# Fitting a helical minibinder to a HigA family antidote protein

The binding site on this HigA family addiction module antidote protein mixes hydrophobic side chains with clustered glutamates and exposed loop backbone. A binder must cover the nonpolar surface without leaving the neighbouring polar groups deprived of both water and bonding partners.

Target sequence: MTSGASASSGQKQEPRMSNSSTITSRGNRRKKAMDTAHVPIHPGEILAEEFLGPLGITKYRLAKTIDVPATRIGEIIRGTRNVSPDTALRLSKALGTSERFWMNLQSHYDLEVQRELLQAELERIKPLVAKIDGRLSE

Starting minibinder, 87 residues: NDDKKIIKIFRKEVFEAIRRVFKLAREFAKEGKVDPKEFQKEMKKIFKEALKKLLKSLKKISGASPDLVEYLLKSMEQILEILEDAF

Co-folded model of the target and the binder:
């Protein structure tokens, strides 16, 4: 799944692009949409730039260590595959982060992507409850 | 174009903050003595410096949309909270 940045429940990576597939056959056009889509930082960028590079760990060594296909790690690094809970737990164990770190990064990324795609629709939704600051009620 | 420039600055500052925090964490681990309060204090100092630097850099861009600037600052704060929870 190239360009996985748009999945659903936890997935949906499709890099963005509006609505169904990102593809409309024309690479260059994506650069305008990419200005907005570039704000979201995929967890794979953080994995590559702040863990694998600085620690001298290849994606193949990481994949072998956590027992997943190397192609999965490659897809995550390129931003075409979401970090699933399974992979997040394996990464947290191997790289010394909390178990929630990778899932929180993925969730933040997914919400930023979807907020850009759904902006007009979200503005049309009328709240059923008063806005609550903080979690539930303060 | 200015939006592209401020997004690039945002990404640079986010990655630099992340890099500084993980470098700090490795330094604390290397000493074999981890004081959680001291680590949190130093990490929050990194966050404060990063947000201040981002805001200052974005104010230099005269065509920056205020809505985009506010969004980027909020996004950075959320990423920094995620980073804080990593420890």
């Amino acid at each position: 799944m190239t360009s996985g940045a748009s999945a659903s429940s936890g997935q949906k990576q499709e890099p963005r692009m509006s609505n169904s597939s990102t593809i409309t056959s024309r690479g260059n056009r994506r650069k305008k949409a990419m200005d907005t889509a570039h704000v979201p930082i995929h967890p794979g960028e953080i994995l590559a730039e702040e863990f694998l590079g600085p620690l001298g760990i290849t994606k193949y060594r990481l994949a072998k260590t956590i027992d997943v296909p190397a192609t999965r790690i490659g897809e995550i690094i390129r931003g075409t595959r979401n970090v699933s809970p399974d992979t997040a737990l394996r990464l947290s164990k191997a790289l010394g982060t909390s178990e929630r770190f990778w899932m929180n990064l993925q969730s933040h990324y997914d919400l930023e992507v979807q907020r850009e795609l759904l902006q007009a629709e979200l503005e049309r939704i009328k709240p059923l409850v008063a806005k609550i600051d903080g979690r539930l009620s303060e | 174009n200015d939006d592209k420039k401020i997004i690039k600055i945002f990404r640079k500052e986010v990655f630099e903050a992340i890099r500084r925090v993980f470098k700090l964490a490795r330094e604390f681990a290397k000493e074999g003595k981890v004081d959680p309060k001291e680590f949190q204090k130093e990490m929050k100092k990194i966050f404060k410096e990063a947000l201040k630097k981002l805001l200052k850099s974005l104010k230099k861009i005269s065509g920056a949309s205020p809505d985009l600037v506010e969004y980027l600052l909020k996004s950075m704060e959320q990423i920094l909270e995620i980073l804080e929870d990593a420890f």

All structures and binding outcomes here are computed predictions, not measurements.

The binder's first helix runs along the target's His38–Ile41 loop and the helix bearing Glu45, Glu49 and Glu50. Its third helix mainly meets the target between Ser98 and Glu112. Each mutant is compared with the baseline, the best design so far. Residues below belong to the binder unless assigned to the target.

## Mutant 1

With valine in place of Phe15, alanine in place of Asp85 and serine in place of Ala86, predicted affinity falls sharply. Phe15 rests against target Ile41, Glu45, Ile46 and Glu49, a surface that valine hardly reaches. Both backbone hydrogen bonds to target Ser98 also disappear, so either region could be responsible.

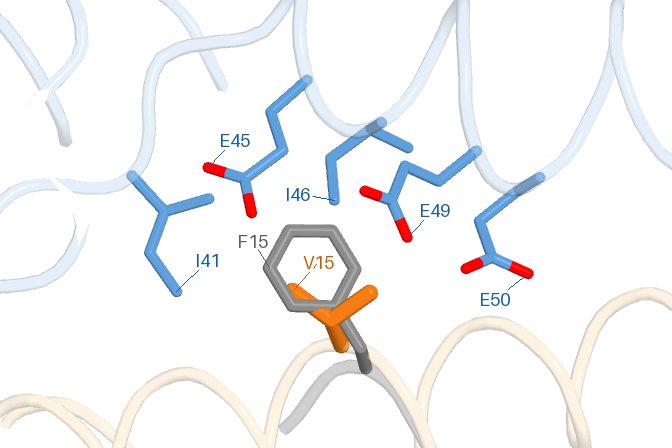
Valine (orange) in place of Phe15 (gray), with target Ile41, Glu45, Ile46 and Glu49 (blue). These views use one predicted model apiece and draw its polar contacts as dashes; the text counts only contacts that most of the models share.

## Mutant 2

For the mutant with aspartate in place of Phe10, histidine in place of Arg11 and glutamate in place of Gln78, predicted binding deteriorates greatly. In the baseline, Arg11 forms a salt bridge with target Glu45 and hydrogen bonds to the target backbone at His38 and Pro40. Phe10 and Gln78 touch target Val39 and His108, respectively. The mutant cannot be placed reliably, so its contacts are unknown.

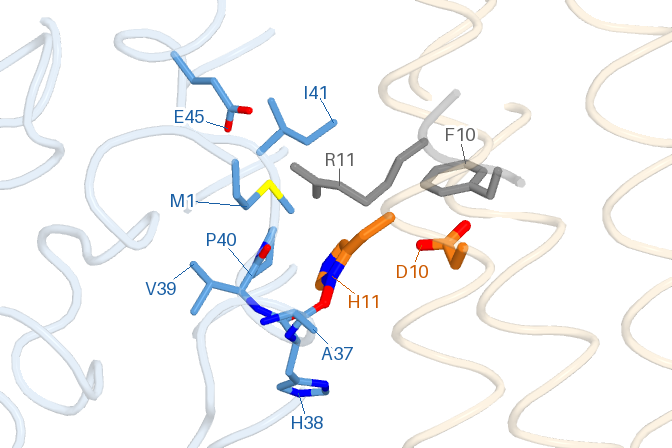
Histidine in place of Arg11 and aspartate in place of Phe10, with target His38, Val39 and Glu45.

## Mutant 3

Introduced into the baseline, leucine in place of Arg11 produces a large predicted loss in binding. No dependable complex emerges. Leucine has neither charge nor side-chain hydrogen bond donors, so this single change suggests that arginine's polar network anchors the helix.

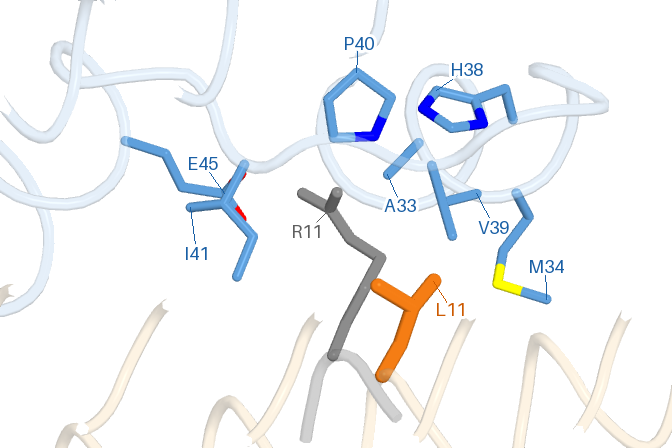
Leucine in place of Arg11, with target His38, Pro40 and Glu45.

## Mutant 4

Valine in place of Lys4, glutamine in place of Arg11 and leucine in place of Ala86 bring a predicted affinity loss. Gln11 only grazes target Val39, and the binder shifts. Leu86 adds contact with target Thr97 and Arg26 pairs with target Glu50, apparently without making up for Arg11. Position 4 remains unengaged.

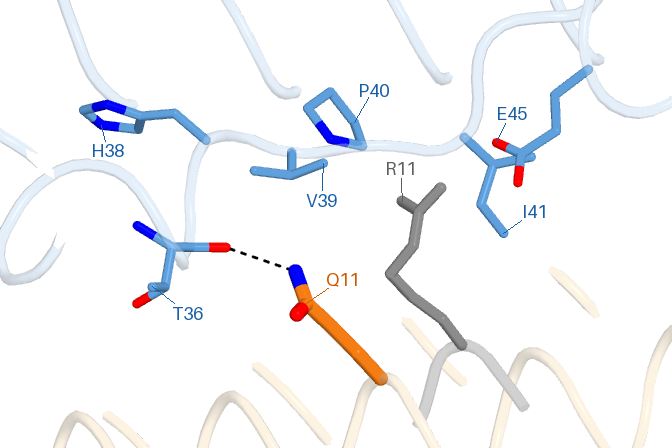
Glutamine in place of Arg11, with target His38, Val39 and Glu45.

## Mutant 5

With tyrosine in place of Lys4, leucine in place of Arg11 and asparagine in place of Gln78, the modelled binder appears much weaker. Its placement is uncertain, as with Leu11 alone, and the accompanying changes provide no evident rescue.

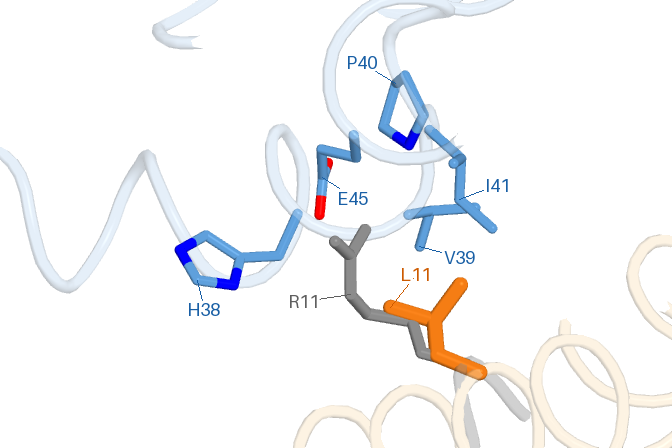
Leucine in place of Arg11, superposed on the baseline pose, with target His38, Pro40 and Glu45.

## Mutant 6

When you put methionine in place of Phe10, glutamine in place of Tyr71 and alanine in place of Leu83, computed affinity drops steeply. Both original aromatic rings lie against target Val39, and neither replacement does. The binder shifts, and Ile7 also loses that contact. Uncovering this valine plausibly contributes to the decline.

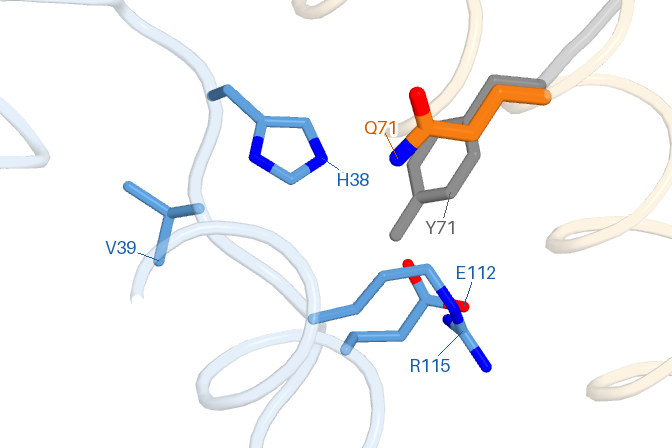
Glutamine in place of Tyr71, with target Val39 and Glu112.

## Mutant 7

For asparagine in place of Arg11, tryptophan in place of Tyr71 and methionine in place of Ile82, expected binding is far poorer. There is no trustworthy arrangement to inspect. Losing Arg11 could suffice, leaving the other changes hard to judge.

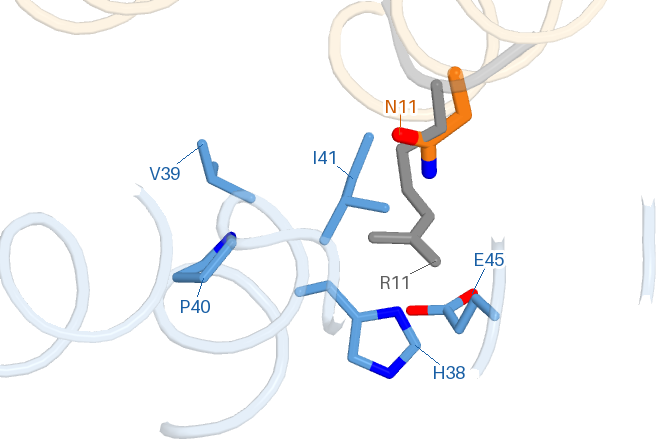
Asparagine in place of Arg11, superposed on the baseline pose, with target His38, Pro40 and Glu45.

## Mutant 8

Leucine in place of Phe15 produces little net change in predicted binding. Leucine retains contact with target Ile41 and Glu45 but gives up Ile46 and Glu49. As the binder shifts, Phe22 reaches target Ile46 and Arg19 pairs with target Glu49, perhaps compensating. An aromatic ring seems dispensable here, but the change is not kept.

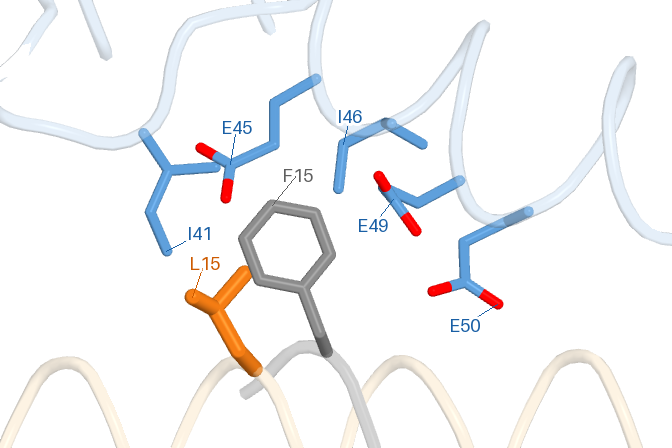
Leucine in place of Phe15, with target Ile41, Glu45, Ile46 and Glu49.

## Mutant 9

Asparagine in place of Lys4 and tryptophan in place of both Ile18 and Ile82 bring a large predicted affinity loss. Ile18 normally fits against target Ile46 and Glu50, and Ile82 against target Phe101, Asn104, Leu105 and His108. Bulky indoles may crowd these sites, although the complex is too uncertain to show it.

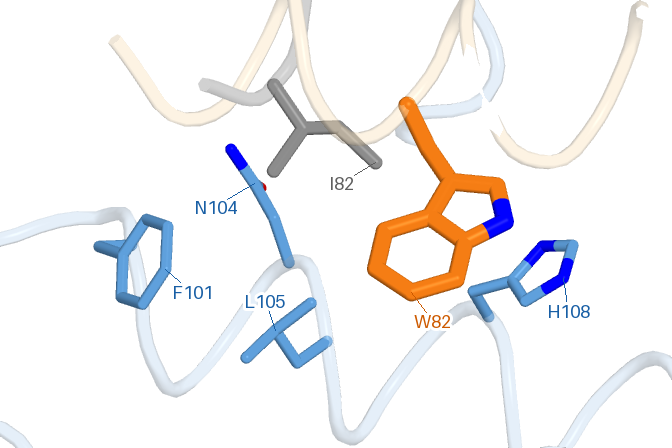
Tryptophan in place of Ile82, with target Phe101, Asn104, Leu105 and His108.

## Mutant 10

With tyrosine in place of both Phe10 and Phe15, and glutamate in place of Ile79, the modelled binder looks far weaker. Glu79 gains a hydrogen bond to target His108, but both tyrosines pack less extensively than their predecessors. The binder moves, breaking the bond from Ser75 to target Glu112. A new hydrogen bond need not improve the whole interface.

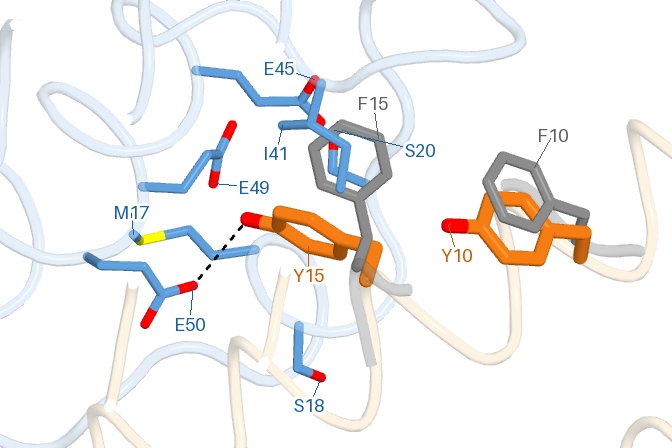
Tyrosine in place of Phe10 and Phe15, with the baseline superposed on the new pose beside target Ile41 and Glu45.

## Mutant 11

When you put glutamate in place of Lys4, predicted affinity holds. Lysine has no consistent partner and glutamate merely brushes target Ala37, which probably explains why reversing the charge matters little. The starting design remains the baseline.

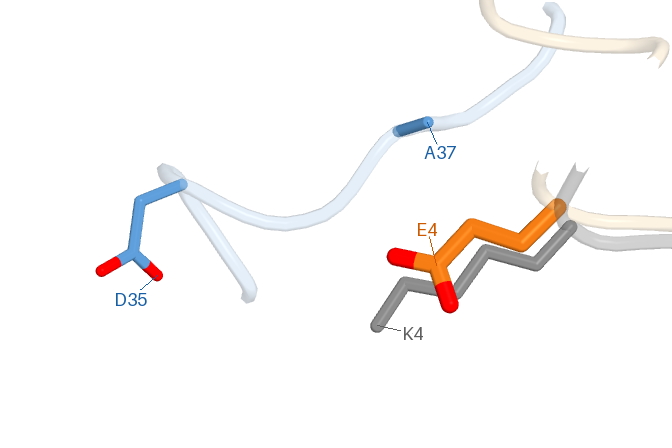
Glutamate in place of Lys4, with target Asp35 and Ala37.

## Mutant 12

For glutamate in place of Lys4, valine in place of Ile18 and asparagine in place of Ser75, predicted binding improves. Val18 preserves the packing against target Ile46 and Glu50, and Asn75 the hydrogen bonds to target His108 and Glu112. Elsewhere, Arg19 gains a hydrogen bond to the backbone of target Glu49, and Phe22 meets target Thr97.

A smaller hydrophobe and a longer polar group may seat the helices better. Glu4 alone is neutral, but the individual contributions in this combination remain unresolved. All three changes enter the baseline.

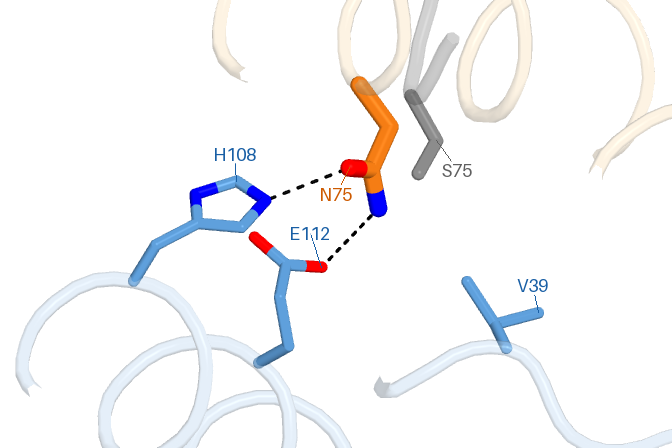
Asparagine in place of Ser75, with target Val39, His108 and Glu112.

## Mutant 13

Introduced into this baseline, arginine in place of Val18, lysine in place of Tyr71 and phenylalanine in place of Asn75 greatly weaken predicted binding. Arg18 forms salt bridges with target Glu45, Glu49 and Glu50, but in a different binding arrangement. Positions 71 and 75 abandon their hydrogen bonds to the target's His108–Glu112 region and lie near target Met34, Ala37 and His38. The new charge pairs apparently cannot offset this rearrangement.

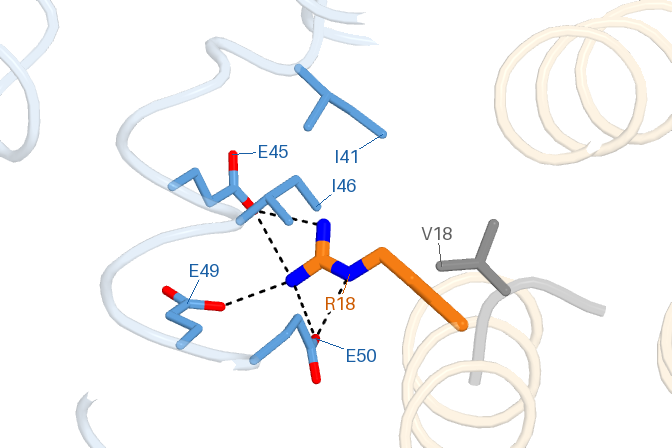
Arginine in place of Val18, with target Glu45, Ile46, Glu49 and Glu50.

## Mutant 14

Histidine in place of Phe15 brings a predicted affinity gain. Histidine gives up packing against target Ile41 and Ile46 but stays against the glutamates, now hydrogen bonding to target Glu45 and Glu50. Imidazole probably suits this patch because it offers a flat surface together with donors that phenylalanine lacks. Tyr71 loses its packing but retains its hydrogen bond to target Glu112. His15 joins the baseline.

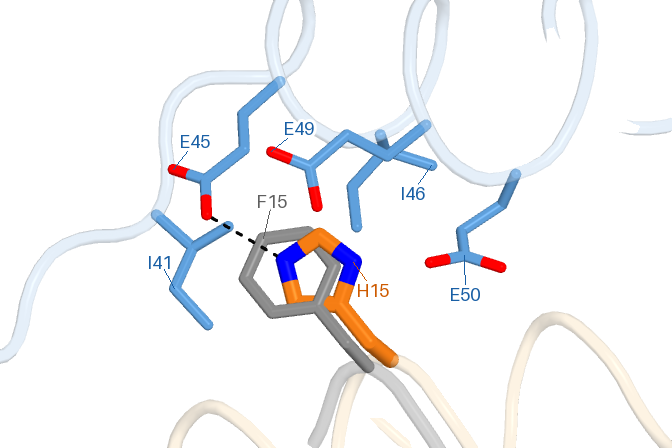
Histidine in place of Phe15, with target Glu45, Glu49 and Glu50.

## Mutant 15

With histidine in place of Glu4, tyrosine in place of Glu70 and alanine in place of Lys74, the modelled binder seems about as strong. His4 makes fuller contact with target Ala37, while positions 70 and 74 have no lasting target partner before or after. These peripheral changes are not retained.

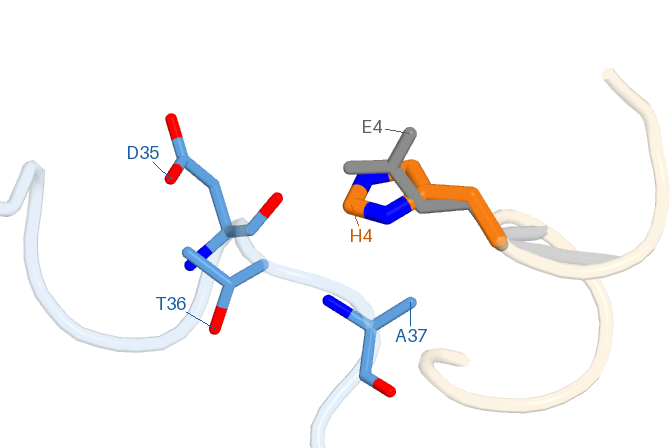
Histidine in place of Glu4, with the baseline superposed on the new pose beside target Asp35, Thr36 and Ala37.

## Mutant 16

When you put serine in place of Ile82, predicted affinity falls sharply. Isoleucine spans target Phe101, Asn104, Leu105 and His108, whereas serine only skims target Asn104. The backbone bond between Ala86 and target Ser98 also goes, suggesting that hydrophobic bulk here holds the helix end in position.

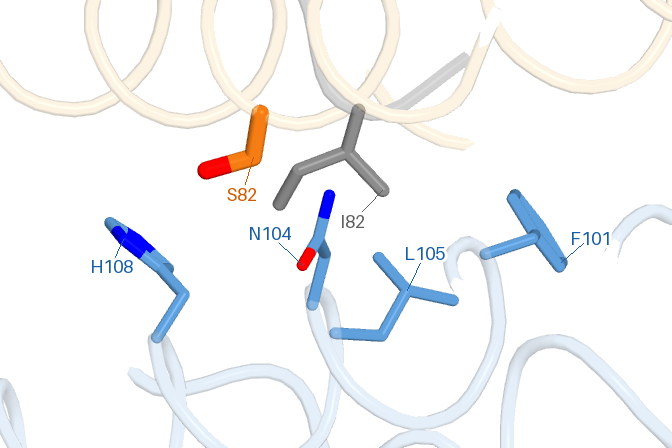
Serine in place of Ile82, with target Phe101, Asn104, Leu105 and His108.

## Mutant 17

For leucine in place of Ile7, aspartate in place of Glu70 and phenylalanine in place of Tyr71, computed binding deteriorates greatly. Leu7 keeps target His38 but loses Ala37 and Val39. Phe71 touches target Val39 but lacks the hydroxyl that bonds to target Glu112. Position 70 stays unengaged, making the other two changes the likelier causes.

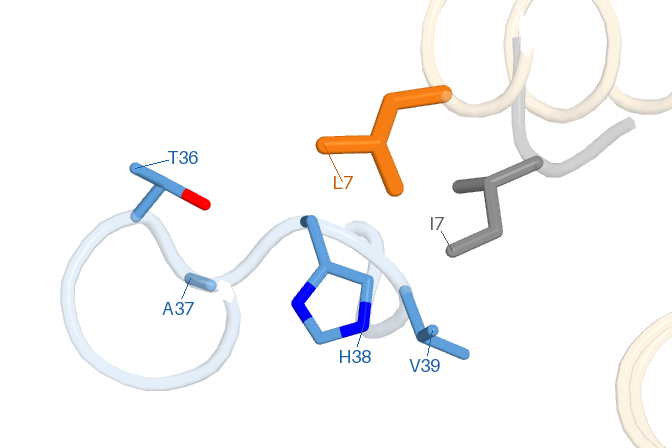
Leucine in place of Ile7, with target Ala37, His38 and Val39.

## What the target asks of a binder

The best design is mutant 14, which is predicted to bind better than the start. It carries glutamate in place of Lys4, histidine in place of Phe15, valine in place of Ile18 and asparagine in place of Ser75.

Final sequence: NDDEKIIKIFRKEVHEAVRRVFKLAREFAKEGKVDPKEFQKEMKKIFKEALKKLLKSLKKISGASPDLVEYLLKNMEQILEILEDAF

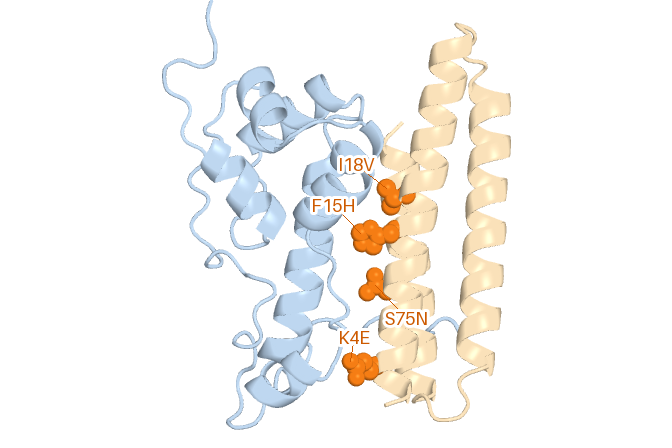
The final complex, with the target pale blue, the binder pale orange and the changed side chains as orange spheres.

Single changes give the clearest guidance. The predictions favor arginine at 11 to join the target's loop backbone and Glu45, histidine at 15 to bond with the target's glutamates, and isoleucine at 82 to cover the patch around target Phe101 and Leu105.

Combined changes give more tentative support to hydrophobic Ile7 and Phe10 against target Val39, a compact hydrophobe at 18, and hydrogen bonding from Tyr71 and Asn75 to the target's His108–Glu112 region. Positions 4, 70 and 74 appear tolerant.

The predictions disfavor replacing Arg11 or putting a small polar residue at 82. Less certainly, they also disfavor very bulky side chains at 18 and 82, and new polar contacts gained at the cost of displacing the helices.